Designing a minibinder for acyl-CoA hydrolase

The target is acyl-CoA hydrolase: MITMTEVKGKTANESRVFKTSRVFPTDLNDHNTLFGGKILSEMDMVASISASRHSRKECVTASMDWVDFLHPVRSSDCVSYESFVIWTGRTSMEVFVKVVSEYLISGEKRIAATSFVTFVALSKENNPVPVPRVIPDTEEEKESHRIAVLRAEQRHIRKAESKKVATLLTF

The starting design is an 81-residue minibinder: SAMREEYRNFFERMPYLRLVAWARILALFYLQQHAGSKKMERLFKKLAKAYRKFRKAYGTPKYEKAREKFIEAAAEFMEAT

A model of the two together, with the target as the first chain:
């Protein structure tokens, strides 16, 4: 008899997504850097694929944490997005997203931005459903997992920002 | 611009709850990166007003029009980033 035994965890690699794009002049803001909104939308899109690969469900973005913009992305760069699920609750997944710029002439790479995006897996009836646990394997995955655990423990620090956001949207 | 249309398309297929989440994402982004800019403040206030109408219209015949206005305000805000 095949029971409804909880499926063993999935590795972070099973949800890994890569996307690489050229940076065109039309993608640049008045400061000659890649639009912040473009980076946000691309991060959400790759992260949503990671969430669906992990859960094998349709997923909805629940939140995106503070984005650490570490280095501007300029016109001569190639921009790459990498995402994978690094932490799970019962029905939720936290996806780590790393944005890397590469100066194509030299091949020099820099981490341009990082963030954690939270998704909820949904049934066909749009109800939250359980997701497999994630097992970090590589050293990068283990470090990202440790960071995600620390961020979960520090959620109370972000309460004031959450209240400000709610206030801004209601008025 | 070409970016405005791209952002509009990004939001166009989103279900209600995802659009609600994105309003909060954009508000956080505004606080983080653009607070203090008069231009961005004006655009964010327009977005917040459209968001309130969008939320109120959910489940009513006015929903699709309110949704479209919210998406346009969100795309305009993102274009200015």
């Amino acid at each position: 008899m095949i029971t409804m035994t909880e499926v063993k965890g999935k590795t972070a690699n099973e949800s890994r997504v890569f996307k690489t794009s050229r940076v065109f002049p039309t993608d640049l803001n008045d400061h000659n850097t890649l639009f912040g909104g473009k980076i946000l939308s691309e991060m959400d899109m790759v992260a949503s694929i990671s969430a669906s690969r992990h859960s094998r469900k349709e997923c909805v973005t629940a939140s995106m944490d503070w984005v650490d913009f570490l280095h501007p992305v300029r016109s001569s760069d190639c921009v790459s997005y990498e995402s994978f699920v690094i932490w799970t609750g019962r029905t939720s997944m936290e996806v780590f997203v790393k944005v890397v710029s590469e100066y194509l002439i030299s091949g020099e790479k820099r981490i341009a931005a990082t963030s954690f995006v939270t998704f909820v897996a949904l049934s066909k009836e749009n109800n939250p459903v359980p997701v497999p646990r994630v097992i970090p394997d590589t050293e990068e995955e283990k470090e990202s997992h440790r960071i995600a655990v620390l961020r979960a423990e520090q959620r109370h620090i972000r309460k004031a920002e959450s209240k400000k956001v709610a206030t801004l949207l209601t008025f | 611009s070409a970016m405005r249309e791209e952002y509009r398309n990004f939001f166009e297929r989103m279900p209600y709850l995802r659009l609600v989440a994105w309003a909060r994402i954009l508000a956080l982004f505004y606080l983080q990166q653009h607070a203090g800019s008069k231009k961005m403040e004006r655009l964010f206030k327009k977005l917040a007003k459209a968001y309130r109408k969008f939320r109120k219209a959910y489940g009513t015949p006015k929903y699709e029009k309110a949704r479209e206005k919210f998406i346009e305000a969100a795309a305009e805000f993102m274009e200015a980033t």

All structures and binding changes here come from a computer model's view of the interface, not from measurement.

1. Problem: Does the binder mutant Gln32→Met/Phe44→Tyr lose affinity for the target? Solution: Yes, predicted affinity falls far below that of the starting design. Gln32, on binder helix 2, rests against target Trp66 and hydrogen-bonds to the backbone of Val67, while Phe44, on helix 3, lies against target Leu168 and Leu169. Methionine lacks the amide for that bond, and tyrosine brings a hydroxyl to a greasy patch. Either could be costly, but the model cannot place this mutant reliably.

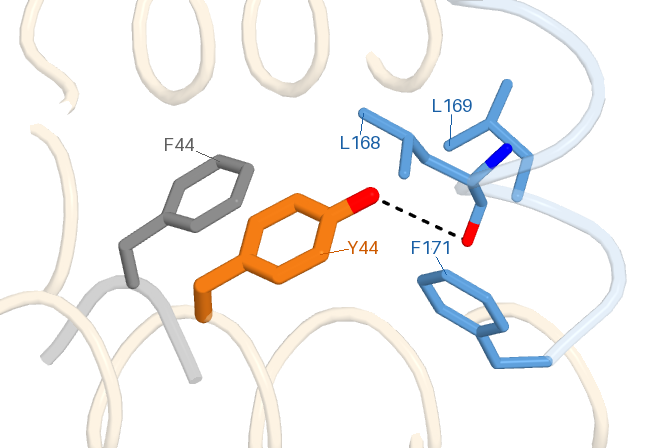
Phe44→Tyr beside target Leu168, Leu169 and Phe171, with the old side chain in gray, the new one in orange and the target's residues in blue. The close-ups each come from a single predicted structure, whose polar contacts are dashed; the description keeps to bonds found in a majority of the models.

2. Problem: Does Met3→Tyr/Arg18→Tyr/Gln32→Leu help or hurt? Solution: It hurts predicted binding badly. Binder Met3 touches target Phe35 and Lys38, and binder Arg18 forms a salt bridge with target Asp44 and a hydrogen bond with Thr61. The changes add bulk at position 3 and remove both the charge at 18 and the amide at 32. With no dependable structure for the mutant, the blame cannot be divided.

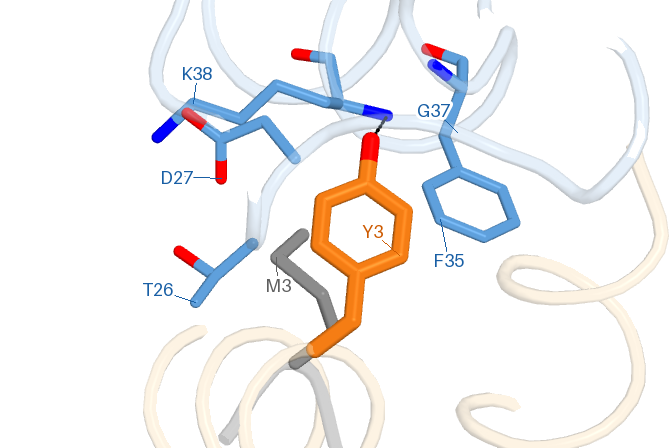
Met3→Tyr near target Asp27, Phe35 and Lys38.

3. Problem: The Phe10→Met mutant and the best design so far bind the target about equally. True or false? Solution: False; the mutant is predicted to bind worse. Phe10, on binder helix 1, covers target Ser41, Asp44 and Met45. Methionine's contacts are uncertain, but the loss suggests that a flexible hydrophobic chain is a poor substitute for a broad, rigid ring.

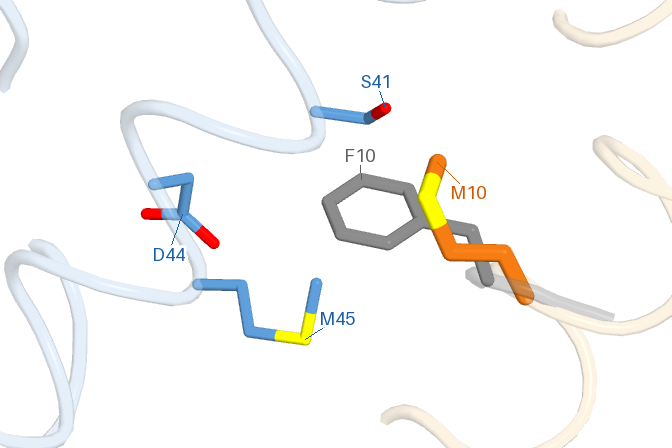
Phe10→Met with target Ser41, Asp44 and Met45.

4. Problem: Is Ala48→Leu/Thr81→Arg likely to improve, impair or maintain binding? Solution: It is predicted to impair binding severely. Binder Ala48 just grazes target Leu168 and Leu169. Thr81, the binder's last residue, hydrogen-bonds through its backbone to target Asn29 and also bonds to the backbone of target Gly37. Larger side chains may crowd either site, though the model offers no trustworthy arrangement to check this against.

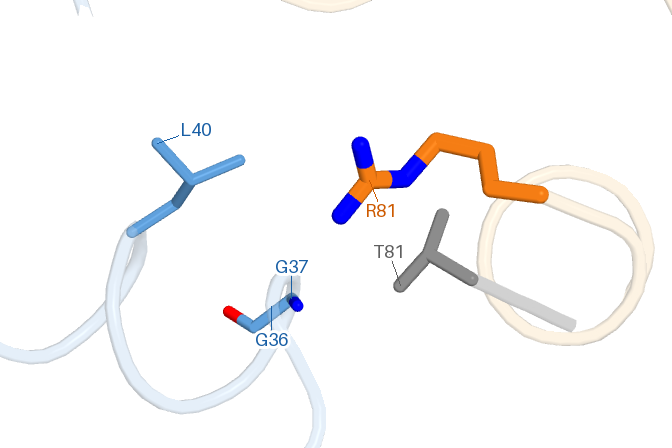
Thr81→Arg near target Gly36, Gly37 and Leu40.

5. Problem: Compared with the best design so far, Phe10→Asn changes binding very little. True or false? Solution: False; predicted binding deteriorates. The new contacts are unclear, but small, polar asparagine probably cannot cover target Ser41, Asp44 and Met45 as the ring does. Since methionine also falls short, shape seems to matter here as well as hydrophobicity.

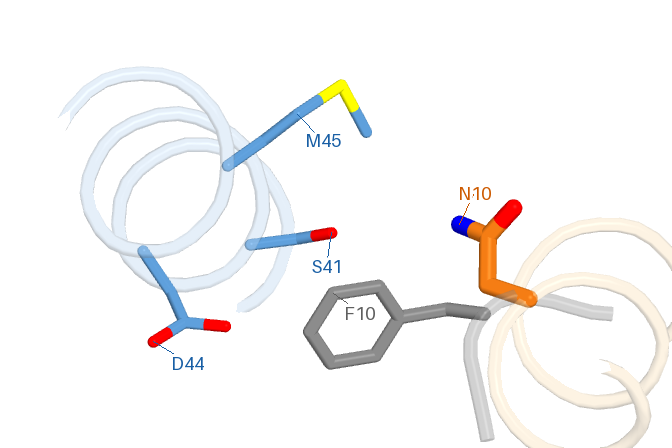
Phe10→Asn with target Ser41, Asp44 and Met45.

6. Problem: Does the Glu6→Asp/Arg24→Lys/Ala48→Leu mutant lose affinity? Solution: Yes, the computed loss is large. Binder Glu6 makes a salt bridge with target Lys38, and binder Arg24 lies along target Val165 and Leu169. Both replacements keep the charge but shorten the reach. Leu48 has now appeared in two poor mutants, which hints at crowding near the target's leucines, but it is never tested alone and neither mutant settles into a clear position.

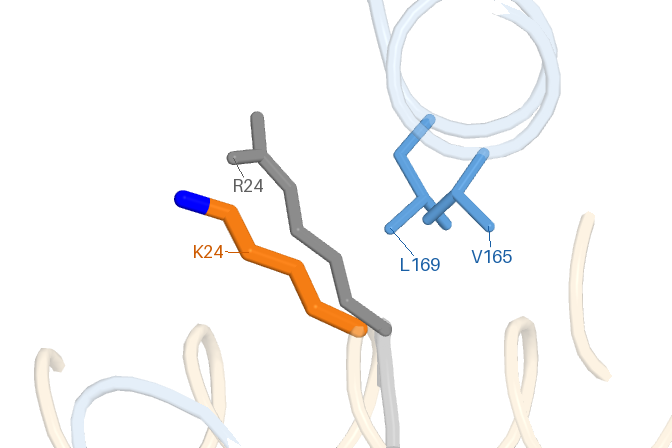
Arg24→Lys beside target Val165 and Leu169.

7. Problem: Does Trp22→Tyr/Gln32→Val help or hurt? Solution: It hurts greatly in the prediction. Trp22, on binder helix 2, spans target Leu40, Asp44 and Met64. Tyrosine offers a smaller ring, and valine's side chain cannot hydrogen-bond to the backbone of target Val67. Both are plausible causes, but the mutant's placement is too uncertain to confirm either.

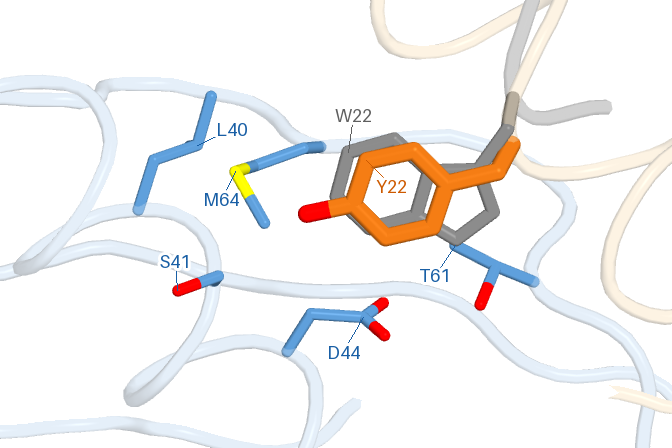
Trp22→Tyr among target Leu40, Asp44 and Met64.

8. Problem: The Met14→Arg/Leu28→Ile/Met78→Arg mutant binds about as well as the best design so far. True or false? Solution: False; it is expected to bind far worse. Met14, in a binder loop, only brushes target Asp44. Binder Leu28 meets target Asp65, and Met78, on binder helix 4, sits against target Gly37. A charge may be unwelcome against that glycine, and isoleucine suits a helix less well than leucine, but no reliable new contacts emerge. The starting design remains the best so far.

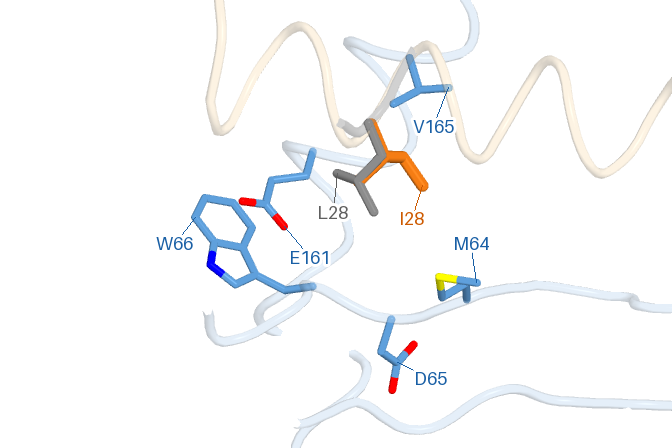
Leu28→Ile, with the mutant laid onto the earlier design's pose, near target Asp65, Trp66 and Val165.

9. Problem: Is Leu17→Arg likely to improve, impair or maintain binding? Solution: It is predicted to improve binding greatly. Leu17, on binder helix 2, hardly reaches target Val60. Arginine lies against that valine and hydrogen-bonds to the backbone of Asn126 in a target loop. Its long stem and polar tip appear to suit a hydrophobic spot with an available backbone group beyond it. Binder Trp22 also gains a hydrogen bond to target Asp44. Arg17 is carried forward.

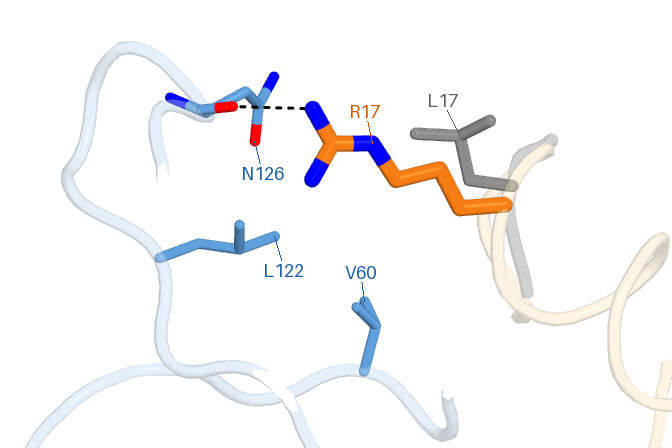
Leu17→Arg with target Val60, Leu122 and Asn126.

10. Problem: Compared with the best design so far, Phe44→Met/Tyr51→Arg changes binding very little. True or false? Solution: True, as modelled. Binder Phe44 touches target Leu168 and Leu169, whereas methionine keeps only Leu168. Binder Arg51 preserves tyrosine's contact with target Leu169 and adds a hydrogen bond to its backbone. Nearby, binder Ala27 and Tyr30 pick up target Val165 and Leu168, respectively, and binder Leu28 shifts from target Trp66 to Asp65. Gains and losses seem to cancel, and the changes are not kept.

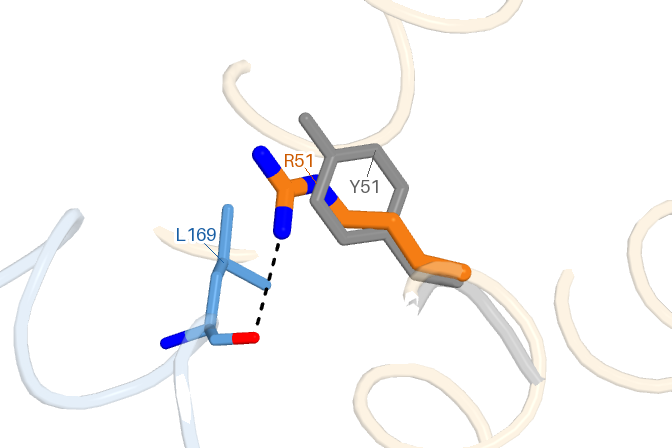
Tyr51→Arg beside target Leu169.

11. Problem: Does the Arg52→Trp mutant lose affinity? Solution: Yes, predicted affinity drops. Arg52, on binder helix 3, runs along the target's last residues, Leu169, Thr170 and Phe171, and hydrogen-bonds to the Phe171 backbone. Tryptophan finds no lasting contact, and the bond from binder Trp22 to target Asp44 also disappears. A flexible hydrogen-bond donor apparently fits this chain end better than a bulky ring, so Arg52 stays.

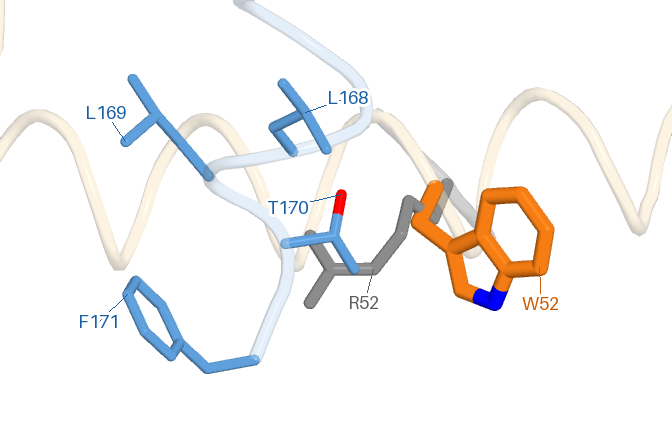
Arg52→Trp near target Leu169, Thr170 and Phe171.

12. Problem: Does Arg18→Glu/Leu28→Gln help or hurt? Solution: It helps predicted binding. Binder position 18 gives up its salt bridge and puts a like charge near target Asp44. In exchange, glutamate touches target Val60 and hydrogen-bonds to the backbone of Thr61 as well as its side chain. Binder Gln28 only skims the target where leucine had met Trp66 and Val165. Elsewhere, binder Pro15 and Thr81 gain contacts with target Val60 and Gly36, respectively, while binder Trp22 loses its bond to Asp44. A better hold on the target strand at Val60 and Thr61 may outweigh the losses, but neither change is tested alone. Both are carried forward.

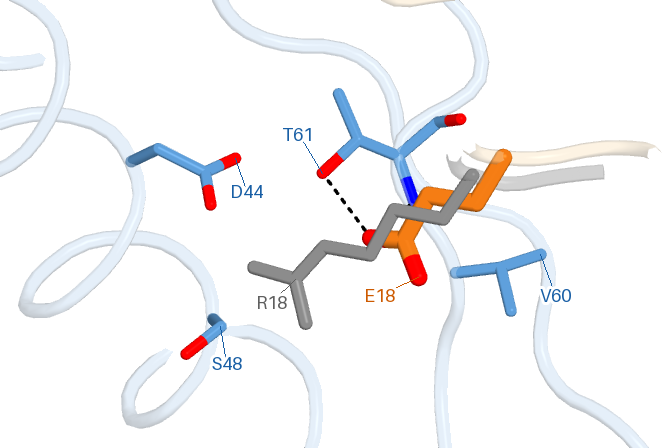
Arg18→Glu with target Asp44, Val60 and Thr61.

13. Problem: The Lys69→Glu mutant and the best design so far bind about equally. True or false? Solution: True; their computed binding is about equal. Position 69, on binder helix 4, has no consistent contact with the target as either lysine or glutamate, which probably explains why reversing its charge matters so little. Binder Phe44 slips off target Leu169 at no evident cost. The change is not kept.

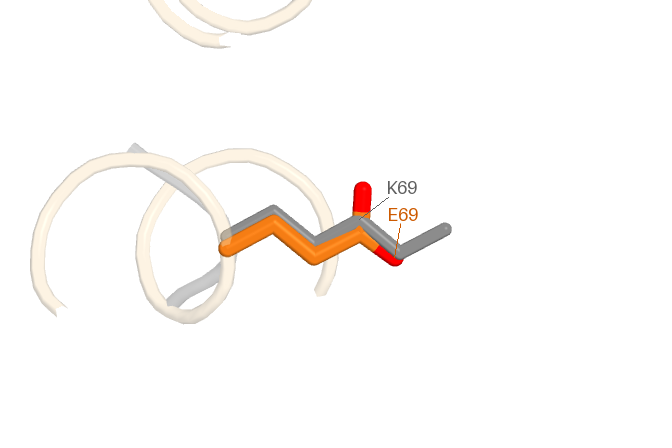
Lys69→Glu, with no target residue close enough to be drawn.

14. Problem: Is Ala23→Val/Ile25→Leu/Gln32→Ala likely to improve, impair or maintain binding? Solution: It is expected to impair binding sharply. Binder Val23 keeps alanine's contact with target Leu169, and binder Leu25 stays on target Met64 while trading Ser63 for Leu40. Binder Ala32 loses the hydrogen bond to the backbone of target Val67. Farther away, binder Pro15 leaves target Val60, and binder Arg17 loses its bond to target Asn126. Every mutant that replaces Gln32 fares far worse, so its amide is a strong suspect, although other changes always accompany its loss. None of the three is kept.

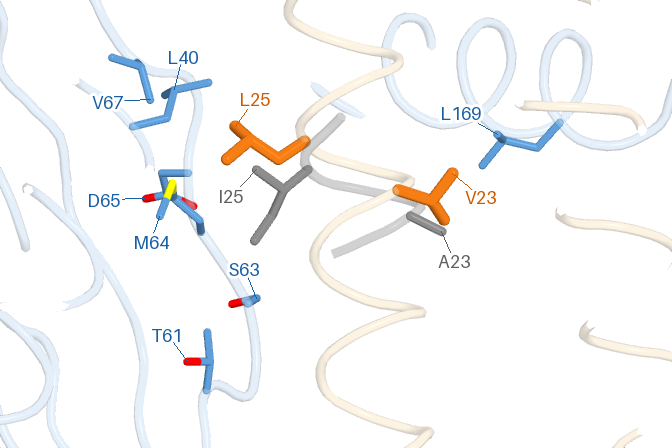
Ile25→Leu and Ala23→Val with target Leu40, Ser63, Met64 and Leu169.

15. Problem: Compared with the best design so far, Tyr7→Phe/Arg24→Met/His34→Phe changes binding very little. True or false? Solution: False; predicted binding improves. Binder Phe7 stays against target Gly37 and Lys38, without tyrosine's hydrogen bond to the Lys38 backbone. Binder Arg24 by now only grazes the target's last helix, whereas methionine settles onto its Val165, Ala166 and Leu169. Neither residue at binder position 34 holds a contact, but binder Gln28 and Gln32 both come to rest on target Trp66. Matching methionine to a hydrophobic patch is an appealing explanation, though the credit belongs to the set. All three are carried forward.

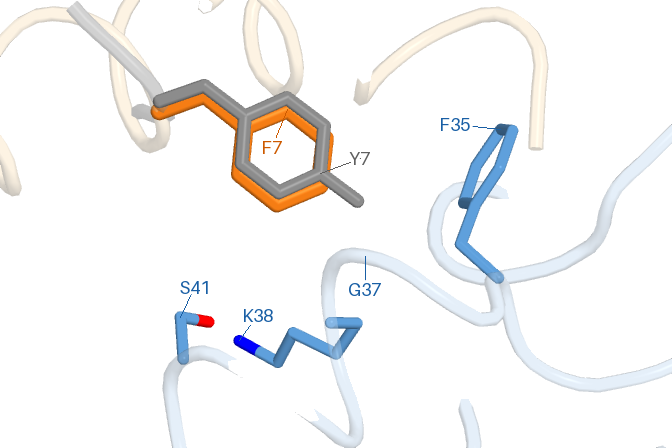
Tyr7→Phe near target Phe35, Gly37, Lys38 and Ser41.

16. Problem: Does the Tyr51→Leu mutant lose affinity? Solution: No, predicted affinity is preserved. Leucine touches target Leu169 as tyrosine does, suggesting that this binder position can do without a ring or a hydroxyl. Binder Arg17 loses contact with target Val60, with little apparent effect. Tyr51 stays.

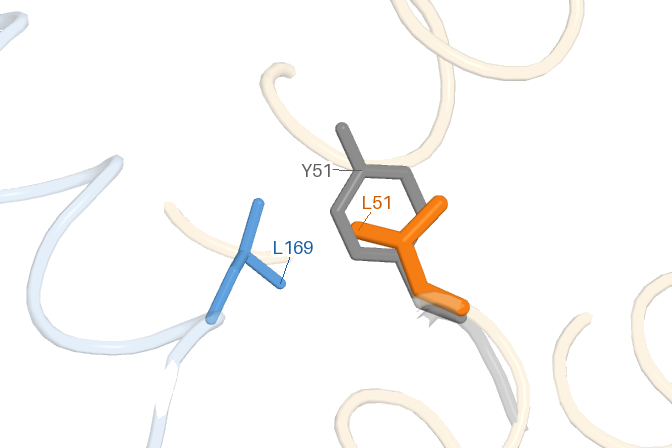
Tyr51→Leu beside target Leu169.

The best design overall comes from mutant 15: SAMREEFRNFFERMPYRELVAWAMILAQFYLQQFAGSKKMERLFKKLAKAYRKFRKAYGTPKYEKAREKFIEAAAEFMEAT

It carries Tyr7→Phe/Leu17→Arg/Arg18→Glu/Arg24→Met/Leu28→Gln/His34→Phe. Its interface is modelled with confidence, and it is predicted to bind far better than the starting design.

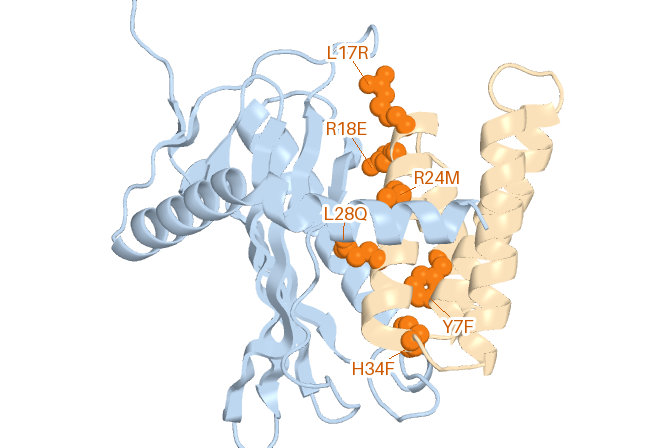
The final complex, with the target in pale blue, the binder in pale orange and the side chains that differ from the start as orange spheres.

The predictions favor a binder whose helix 2 combines hydrophobic packing with polar side chains that reach the target's backbone. In the final model, binder Arg17 bonds to the backbone of target Asn126, Glu18 to that of Thr61, Gln28 to that of Met64 and Gln32 to that of Val67. Of these, only Arg17 has its benefit shown in isolation. Between them, binder Trp22, Ile25 and Phe29 cover the surface around target Leu40 and Met64.

On the flanks, the predictions favor an aromatic ring at binder position 10, over target Ser41 and Met45, and arginine at 52, against the target's chain end. Nonpolar side chains at binder positions 24 and 44 appear to suit the patch around target Leu169, while positions 51 and 69 tolerate the changes tried. The changes to avoid are methionine or asparagine at 10 and tryptophan at 52. On less direct evidence, it also seems best to keep Gln32 and to leave Ala48 small.